# Side chains at the interface of a minibinder and a plant repeat protein

A phenylalanine stands on one helix of the target, a pentatricopeptide repeat-containing protein from flowering plants (Mesangiospermae), with leucines, a tryptophan and several charged residues nearby. A 71-residue helical minibinder is modelled against this surface.

Target sequence: MFYSSLIDGLGKAGRVDEAEKLFDEMVDKGCTRDSYCYNALIDTFAKCGKMDEALMLFKRMEEEGCDQTVYTYTILISGLFKEHRNEEALKFWEMMIDKGITPTPASFRALSTGLCLSGKVARACNSGGGI

Starting binder: SLSPAERAFIEAKRKALIKAVRSNPNKRESAEMILDFLSEQYPPEIIEKARKITKNITPEQSVEFLMFMVQ

Structure prediction before any mutation:
Amino acid sequence: MFYSSLIDGLGKAGRVDEAEKLFDEMVDKGCTRDSYCYNALIDTFAKCGKMDEALMLFKRMEEEGCDQTVYTYTILISGLFKEHRNEEALKFWEMMIDKGITPTPASFRALSTGLCLSGKVARACNSGGGI
Amino acid sequence: SLSPAERAFIEAKRKALIKAVRSNPNKRESAEMILDFLSEQYPPEIIEKARKITKNITPEQSVEFLMFMVQ
């Protein structure tokens, strides 16, 4: 979808308000929203620290019948851990498993990175080598 | 923060773990070996959460997940 690609590109460029505006306008232009456009804006909000907005889009995604994919869960889990909302992140992991969605390496990395972050772990090799 | 000696010791243990996991076809056993290593590095509440995650996935997936925490 052309709109979804534009929303994704604007989001990755940090142009959050422009991405959101395009997302809001696409229906007026005769375009339906799909999982890709939702995921693009959810990712945009999650990466800029607007997790409540991202979670609202996740709920709206379900209400509109758009499929929530392993990618959707992965970006929410990562974002929640970054905001130290650890229990919420783990609940989204459980929800993904309960729905039968197959984990991917990216989803496992999001989970492991999040747990490491929340643990304030002293790992000798964080920088690629101790002395 | 950790001393240089402590970092070197942990790195040696990490390398030994990775080698042992790579040579062990028993993924359930490998997952337990990784958890034992991580329990020395992470607070107990983090290890409890990691353990809970492993209960709902296969041994193969457990090794994959836990090895990201090692690396």
């Amino acid at each position: 979808m052309f709109y979804s690609s534009l929303i994704d590109g604007l989001g990755k460029a940090g142009r959050v308000d422009e991405a959101e505006k395009l997302f809001d306008e696409m229906v007026d232009k005769g375009c339906t929203r799909d999982s890709y456009c939702y995921n693009a804006l959810i990712d945009t909000f999650a990466k800029c620290g607007k997790m409540d907005e991202a979670l609202m889009l996740f709920k709206r995604m379900e209400e509109e019948g758009c499929d929530q994919t392993v990618y959707t869960y992965t970006i929410l889990i990562s974002g929640l851990f970054k905001e130290h909302r650890n229990e919420e992140a783990l609940k989204f992991w459980e929800m993904m498993i309960d729905k039968g969605i197959t984990p991917t390496p990216a989803s496992f990395r999001a989970l492991s990175t999040g747990l490491c972050l929340s643990g304030k772990v002293a790992r000798a090799c964080n920088s690629g080598g101790g002395i | 923060s950790l001393s240089p000696a402590e970092r070197a010791f942990i790195e040696a243990k990490r390398k030994a773990l990775i080698k042992a996991v790579r040579s062990n076809p028993n993924k359930r056993e490998s997952a337990e070996m990784i958890l034992d290593f991580l329990s020395e590095q992470y607070p107990p509440e983090i290890i409890e959460k990691a353990r809970k995650i492993t209960k709902n996935i296969t041994p193969e997936q457990s090794v994959e997940f836990l090895m990201f925490m090692v690396q």

All structures and outcomes here are computed predictions, plausible but not checked by experiment.

## Helix 4 and the region around the start of helix 3

What happens when the binder's arginine 14 goes to isoleucine and phenylalanine 68 to glutamate? Predicted binding is reduced, and the starting design stays. Position 14 had no lasting target contact, while Phe68 lay against the target's Phe108 and Arg109. The variant cannot be placed reliably, so neither swap can be singled out.

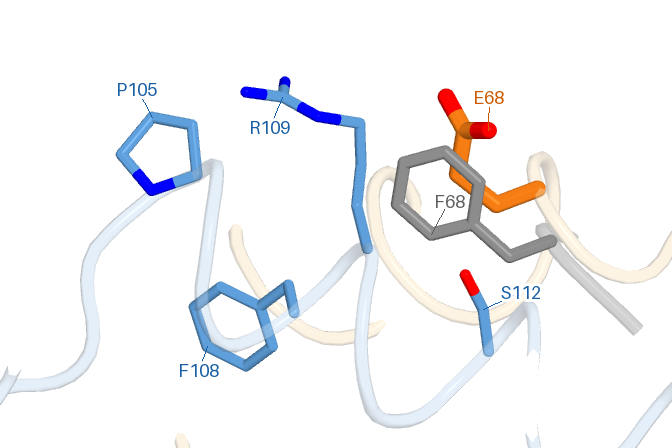
Phenylalanine 68 to glutamate near target Phe108 and Arg109, with the old side chain gray, the new one orange and target residues blue. The close-ups each come from a single predicted structure, whose polar contacts are dashed; the text goes by what most predictions agree on, which may be fewer bonds.

What about tyrosine 42 to glutamine with lysine 49 to alanine? This variant is expected to be a much stronger binder and becomes the current lead. Tyr42 rested on target Cys116, and Lys49 paired with target Glu87 while lying across Leu90 and Leu115. Both replacements only graze the target. Removing bulk, or a charge beside leucines, may let the binder settle better.

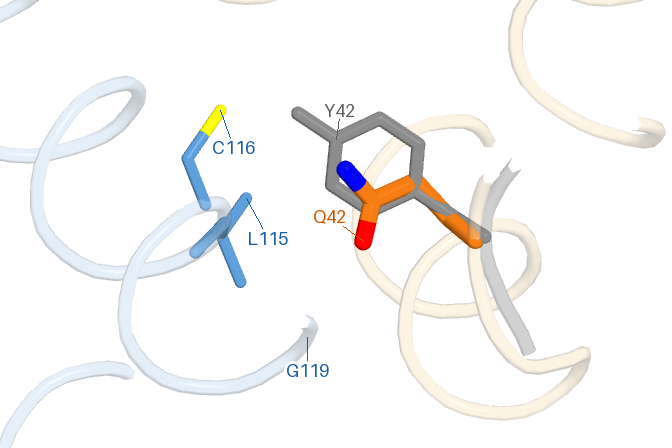
Tyrosine 42 to glutamine near target Leu115, Cys116 and Gly119, with the old binder laid onto the new pose.

How does glutamate 64 to valine fare? The modelled interface improves, and the swap is kept. Glu64 pressed against the target's Pro105 and Phe108, whereas valine just brushes Phe108. The gain probably comes from taking a carboxylate, which prefers water, away from a nonpolar patch.

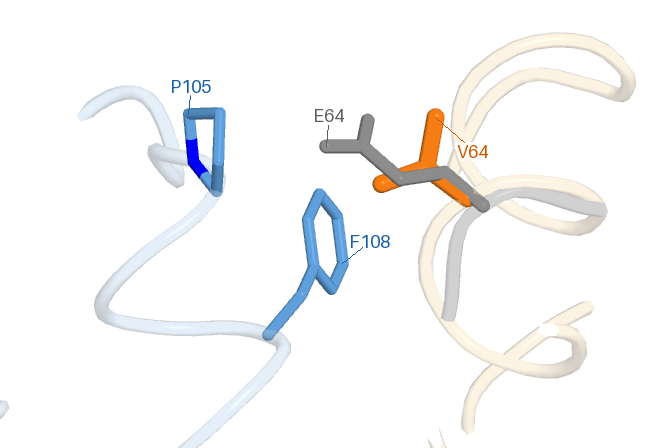
Glutamate 64 to valine beside target Pro105 and Phe108.

What comes of valine 64 to phenylalanine with phenylalanine 68 to glutamine? Predicted binding is unchanged, so the current lead stays. Phe64 covers target Pro105 and Phe108, while position 68 lets go of both and keeps only Arg109. One swap may offset the other, or both may matter little.

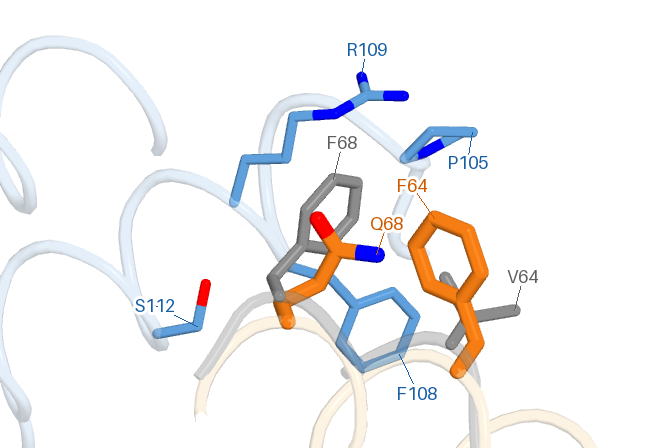
Valine 64 to phenylalanine and phenylalanine 68 to glutamine, near target Pro105, Phe108 and Arg109.

## The ends of helix 3 and the face of helix 4

What do isoleucine 34 to methionine and asparagine 56 to arginine do? Together they are predicted to be beneficial, and both join the current lead. Asn56 scarcely reached target Ile97; the longer arginine lies along it and forms a salt bridge with Asp98. That is the likelier explanation, since position 34 has no stable target contact before or after, but this trial does not separate the two.

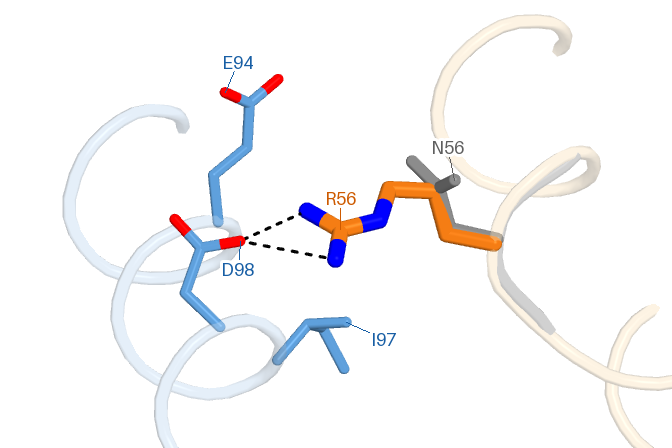
Asparagine 56 to arginine near target Glu94, Ile97 and Asp98.

And arginine 7 to glutamate with phenylalanine 68 to glycine? The pair is predicted to be neutral and is not kept. Position 7 stays off the target. Phe68 leaned on target Phe108, Arg109 and Ser112, whereas glycine only skims Ser112 and Cys116. Binder Phe65 also loses its backbone hydrogen bond to target Ser112, so both that bond and the ring at 68 seem dispensable.

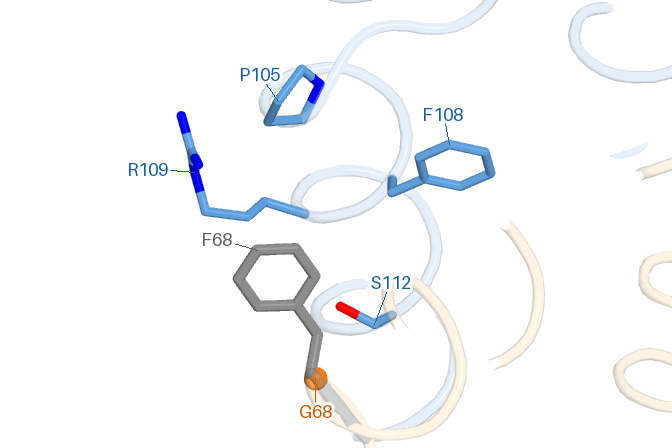
Phenylalanine 68 to glycine near target Phe108, Arg109 and Ser112.

How does the binder respond to glutamate 45 to proline and arginine 56 to leucine? It is expected to be a weaker binder, and both swaps are dropped. Position 45 shifts from target Ile131 to Gly130, and Leu56 retains neither the Ile97 contact nor the Asp98 salt bridge. Losing these is a plausible cause, though proline may also alter the backbone of helix 3.

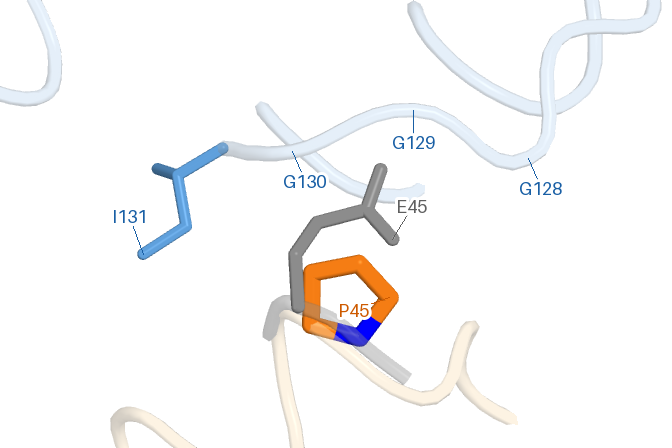
Glutamate 45 to proline beside target Gly130 and Ile131.

What does phenylalanine 65 to leucine do alone? The modelled interface holds about steady, and Phe65 stays. Leucine still meets target Phe108, Leu111 and Ser112, while giving up Leu115 and the backbone hydrogen bond. A smaller hydrophobic side chain apparently suffices here.

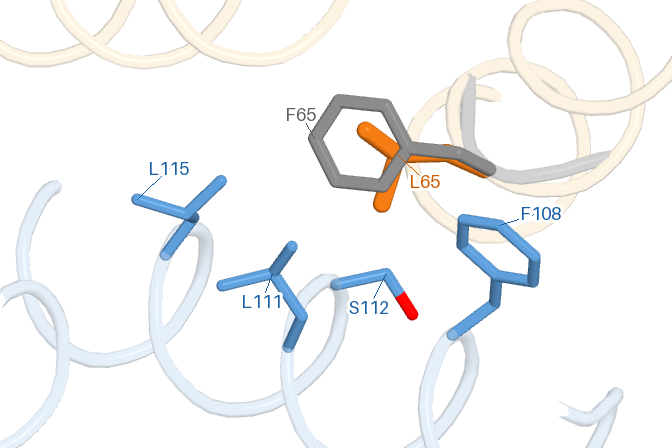
Phenylalanine 65 to leucine among target Phe108, Leu111, Ser112 and Leu115.

What if arginine 56 goes to asparagine and phenylalanine 68 to glutamate? Predicted binding is sharply reduced, and the current lead stands. Asn56 loses the salt bridge to target Asp98 and most of the contact with Ile97. Glu68 trades the ring's packing for a salt bridge with target Arg109. That pairing seems too little to repay the lost arginine, a charge placed near target Phe108, or both.

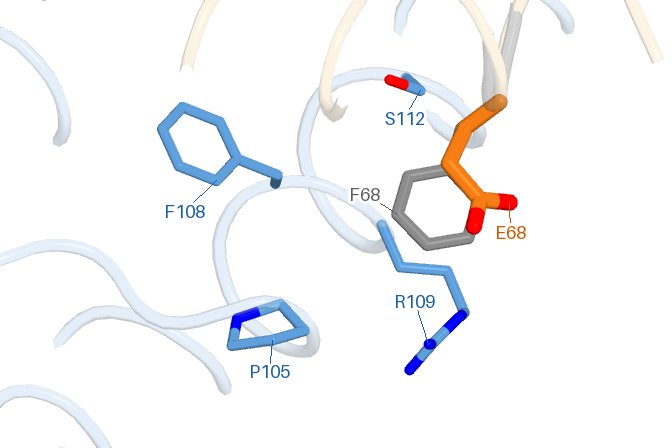
Phenylalanine 68 to glutamate near target Phe108, Arg109 and Ser112.

## Helices 1 and 2, and the patch around target Phe108

What is the effect of glutamine 41 to glutamate with glutamine 61 to isoleucine? The modelled interface deteriorates greatly, so neither is kept. Position 41 retains its backbone hydrogen bond to target Arg123, and position 61 still sits on Phe108. Binder Phe65 loses its hydrogen bond to target Ser112, but that loss was tolerated earlier. The contacts leave this result unexplained.

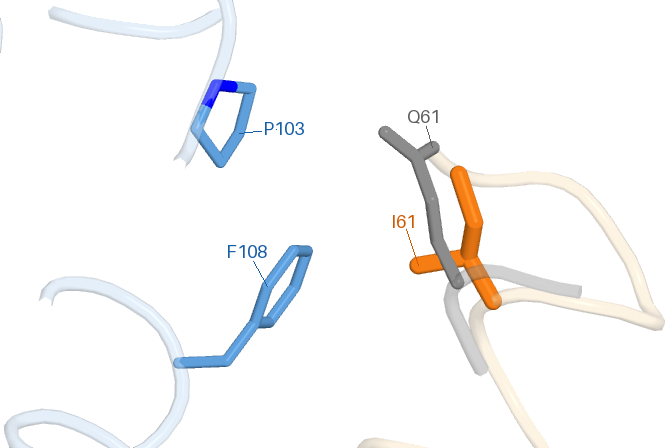
Glutamine 61 to isoleucine beside target Pro103 and Phe108.

How about phenylalanine 9 to leucine? The swap is predicted to be neutral and is set aside. Neither side chain at this helix 1 position holds a contact with the target.

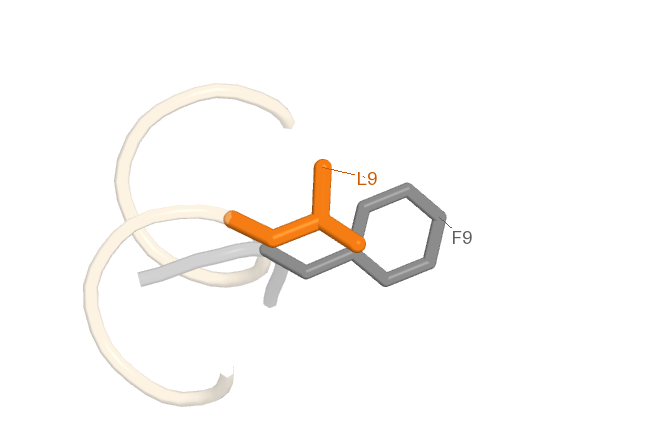
Phenylalanine 9 to leucine, with no target residue near enough to draw.

What follows from lysine 52 to tyrosine and phenylalanine 65 to asparagine? The result is expected to be a far weaker binder and is discarded. Lys52 only brushed target Glu94, while Phe65 nestled among Phe108, Leu111 and Leu115. The variant has no trustworthy placement, but a small polar amide probably suits that greasy patch poorly; the tyrosine may contribute too.

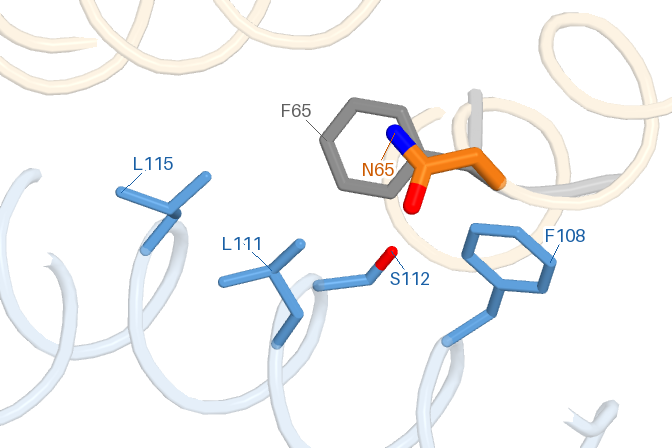
Phenylalanine 65 to asparagine near target Phe108, Leu111 and Leu115, with the variant laid onto the earlier design's pose.

What does arginine 28 to lysine bring? Predicted binding is essentially unchanged, and Arg28 remains. The swap preserves a positive charge on helix 2, where neither residue engages the target steadily.

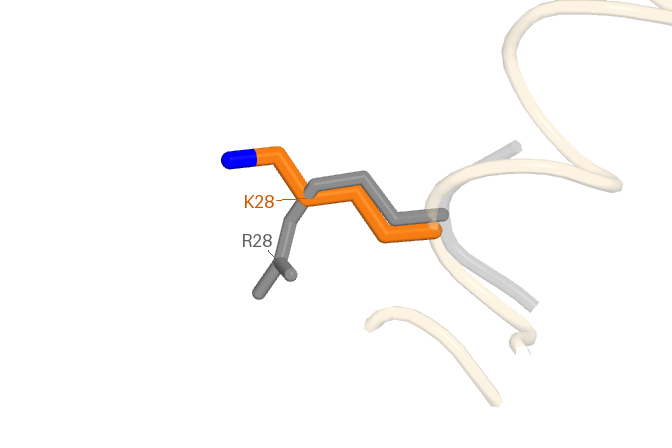
Arginine 28 to lysine, with no target residue close enough to show.

How do glutamine 42 to leucine and phenylalanine 68 to asparagine fare? They are predicted to be neutral and are not carried forward. Position 42 remains in light contact with target Gly119 and Arg123. Asn68 keeps target Ser112 but leaves Phe108 and Arg109, again suggesting that the ring at 68 is optional.

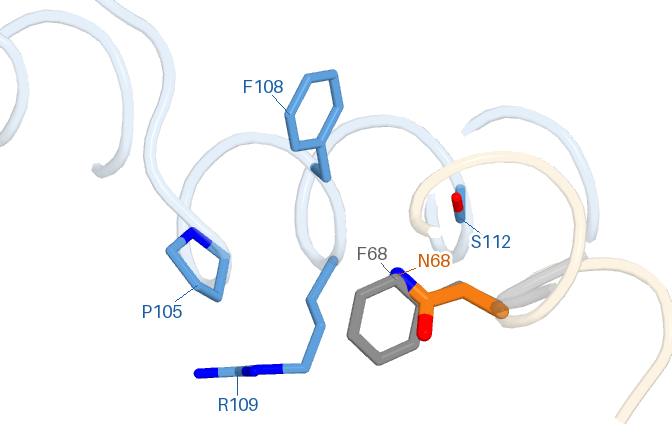
Phenylalanine 68 to asparagine near target Phe108, Arg109 and Ser112.

And glutamine 42 to tryptophan with phenylalanine 65 to glutamine? Predicted binding is greatly reduced, leaving the current lead in place. Gln42 grazed target Cys116, Gly119 and Arg123, and Phe65 covered the hydrophobic patch; the new contacts cannot be assigned with confidence. A polar residue at 65 is again suspect, although tryptophan could also crowd the loop at 42.

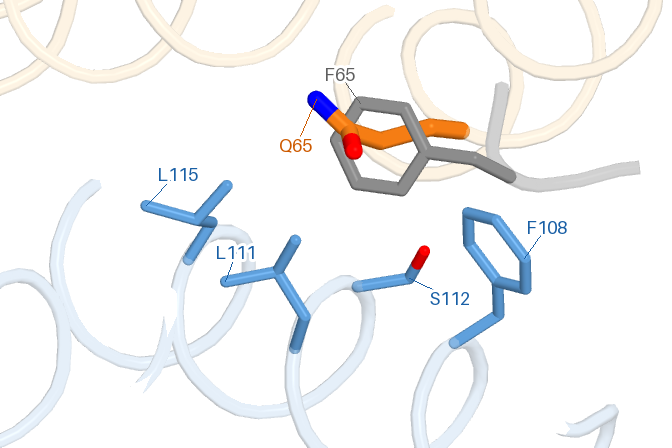
Phenylalanine 65 to glutamine near target Phe108, Leu111 and Leu115.

What happens with lysine 13 to arginine? The modelled interface is about as good as before, and Lys13 stays. Both residues are positive, and neither makes a lasting target contact from helix 1.

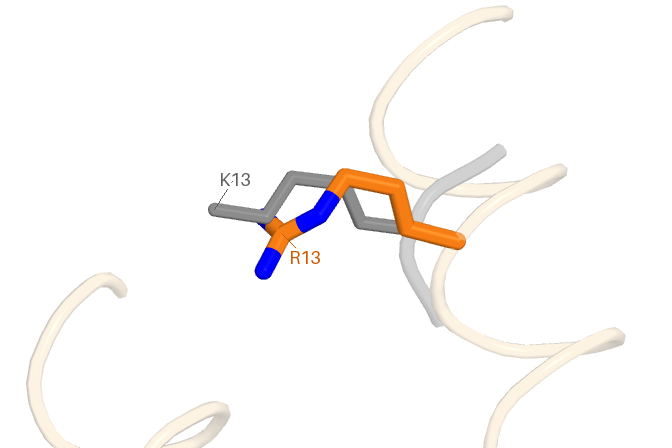
Lysine 13 to arginine, with no target residue within drawing range.

## The whole interface

The best design overall combines tyrosine 42 to glutamine, lysine 49 to alanine, glutamate 64 to valine, isoleucine 34 to methionine and asparagine 56 to arginine. It is expected to be a much stronger binder than the start, and its interface is modelled with confidence.

Final binder: SLSPAERAFIEAKRKALIKAVRSNPNKRESAEMMLDFLSEQQPPEIIEAARKITKRITPEQSVVFLMFMVQ

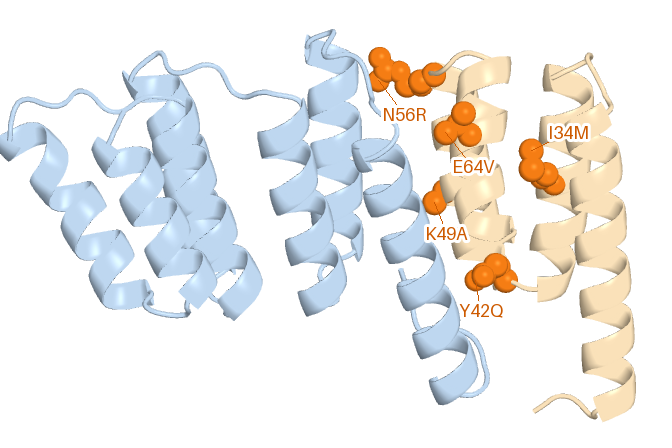
The final complex, with the target pale blue, the binder pale orange and side chains that differ from the start as orange spheres.

What does this target want from a binder? The predictions favor hydrophobic cover for its Trp93, Phe108, Leu111 and Leu115, supplied by binder Ile46, Ile53, Ile57, Val64, Phe65 and Met69. Position 65 accepts phenylalanine or leucine, and valine does better than glutamate at 64. At the edges, they favor arginine at 56, which reaches target Ile97 and Asp98, and the smaller pairing of glutamine at 42 with alanine at 49. Binder Gln41, whose backbone bonds to target Arg123, and Gln61, which rests on Phe108, are best retained, since changing them together is predicted to be costly.

The predictions argue against polar amides at binder position 65 and glutamate at 68, although 68 tolerates several uncharged replacements. Both cautions rest on paired swaps, so the blame is inferred.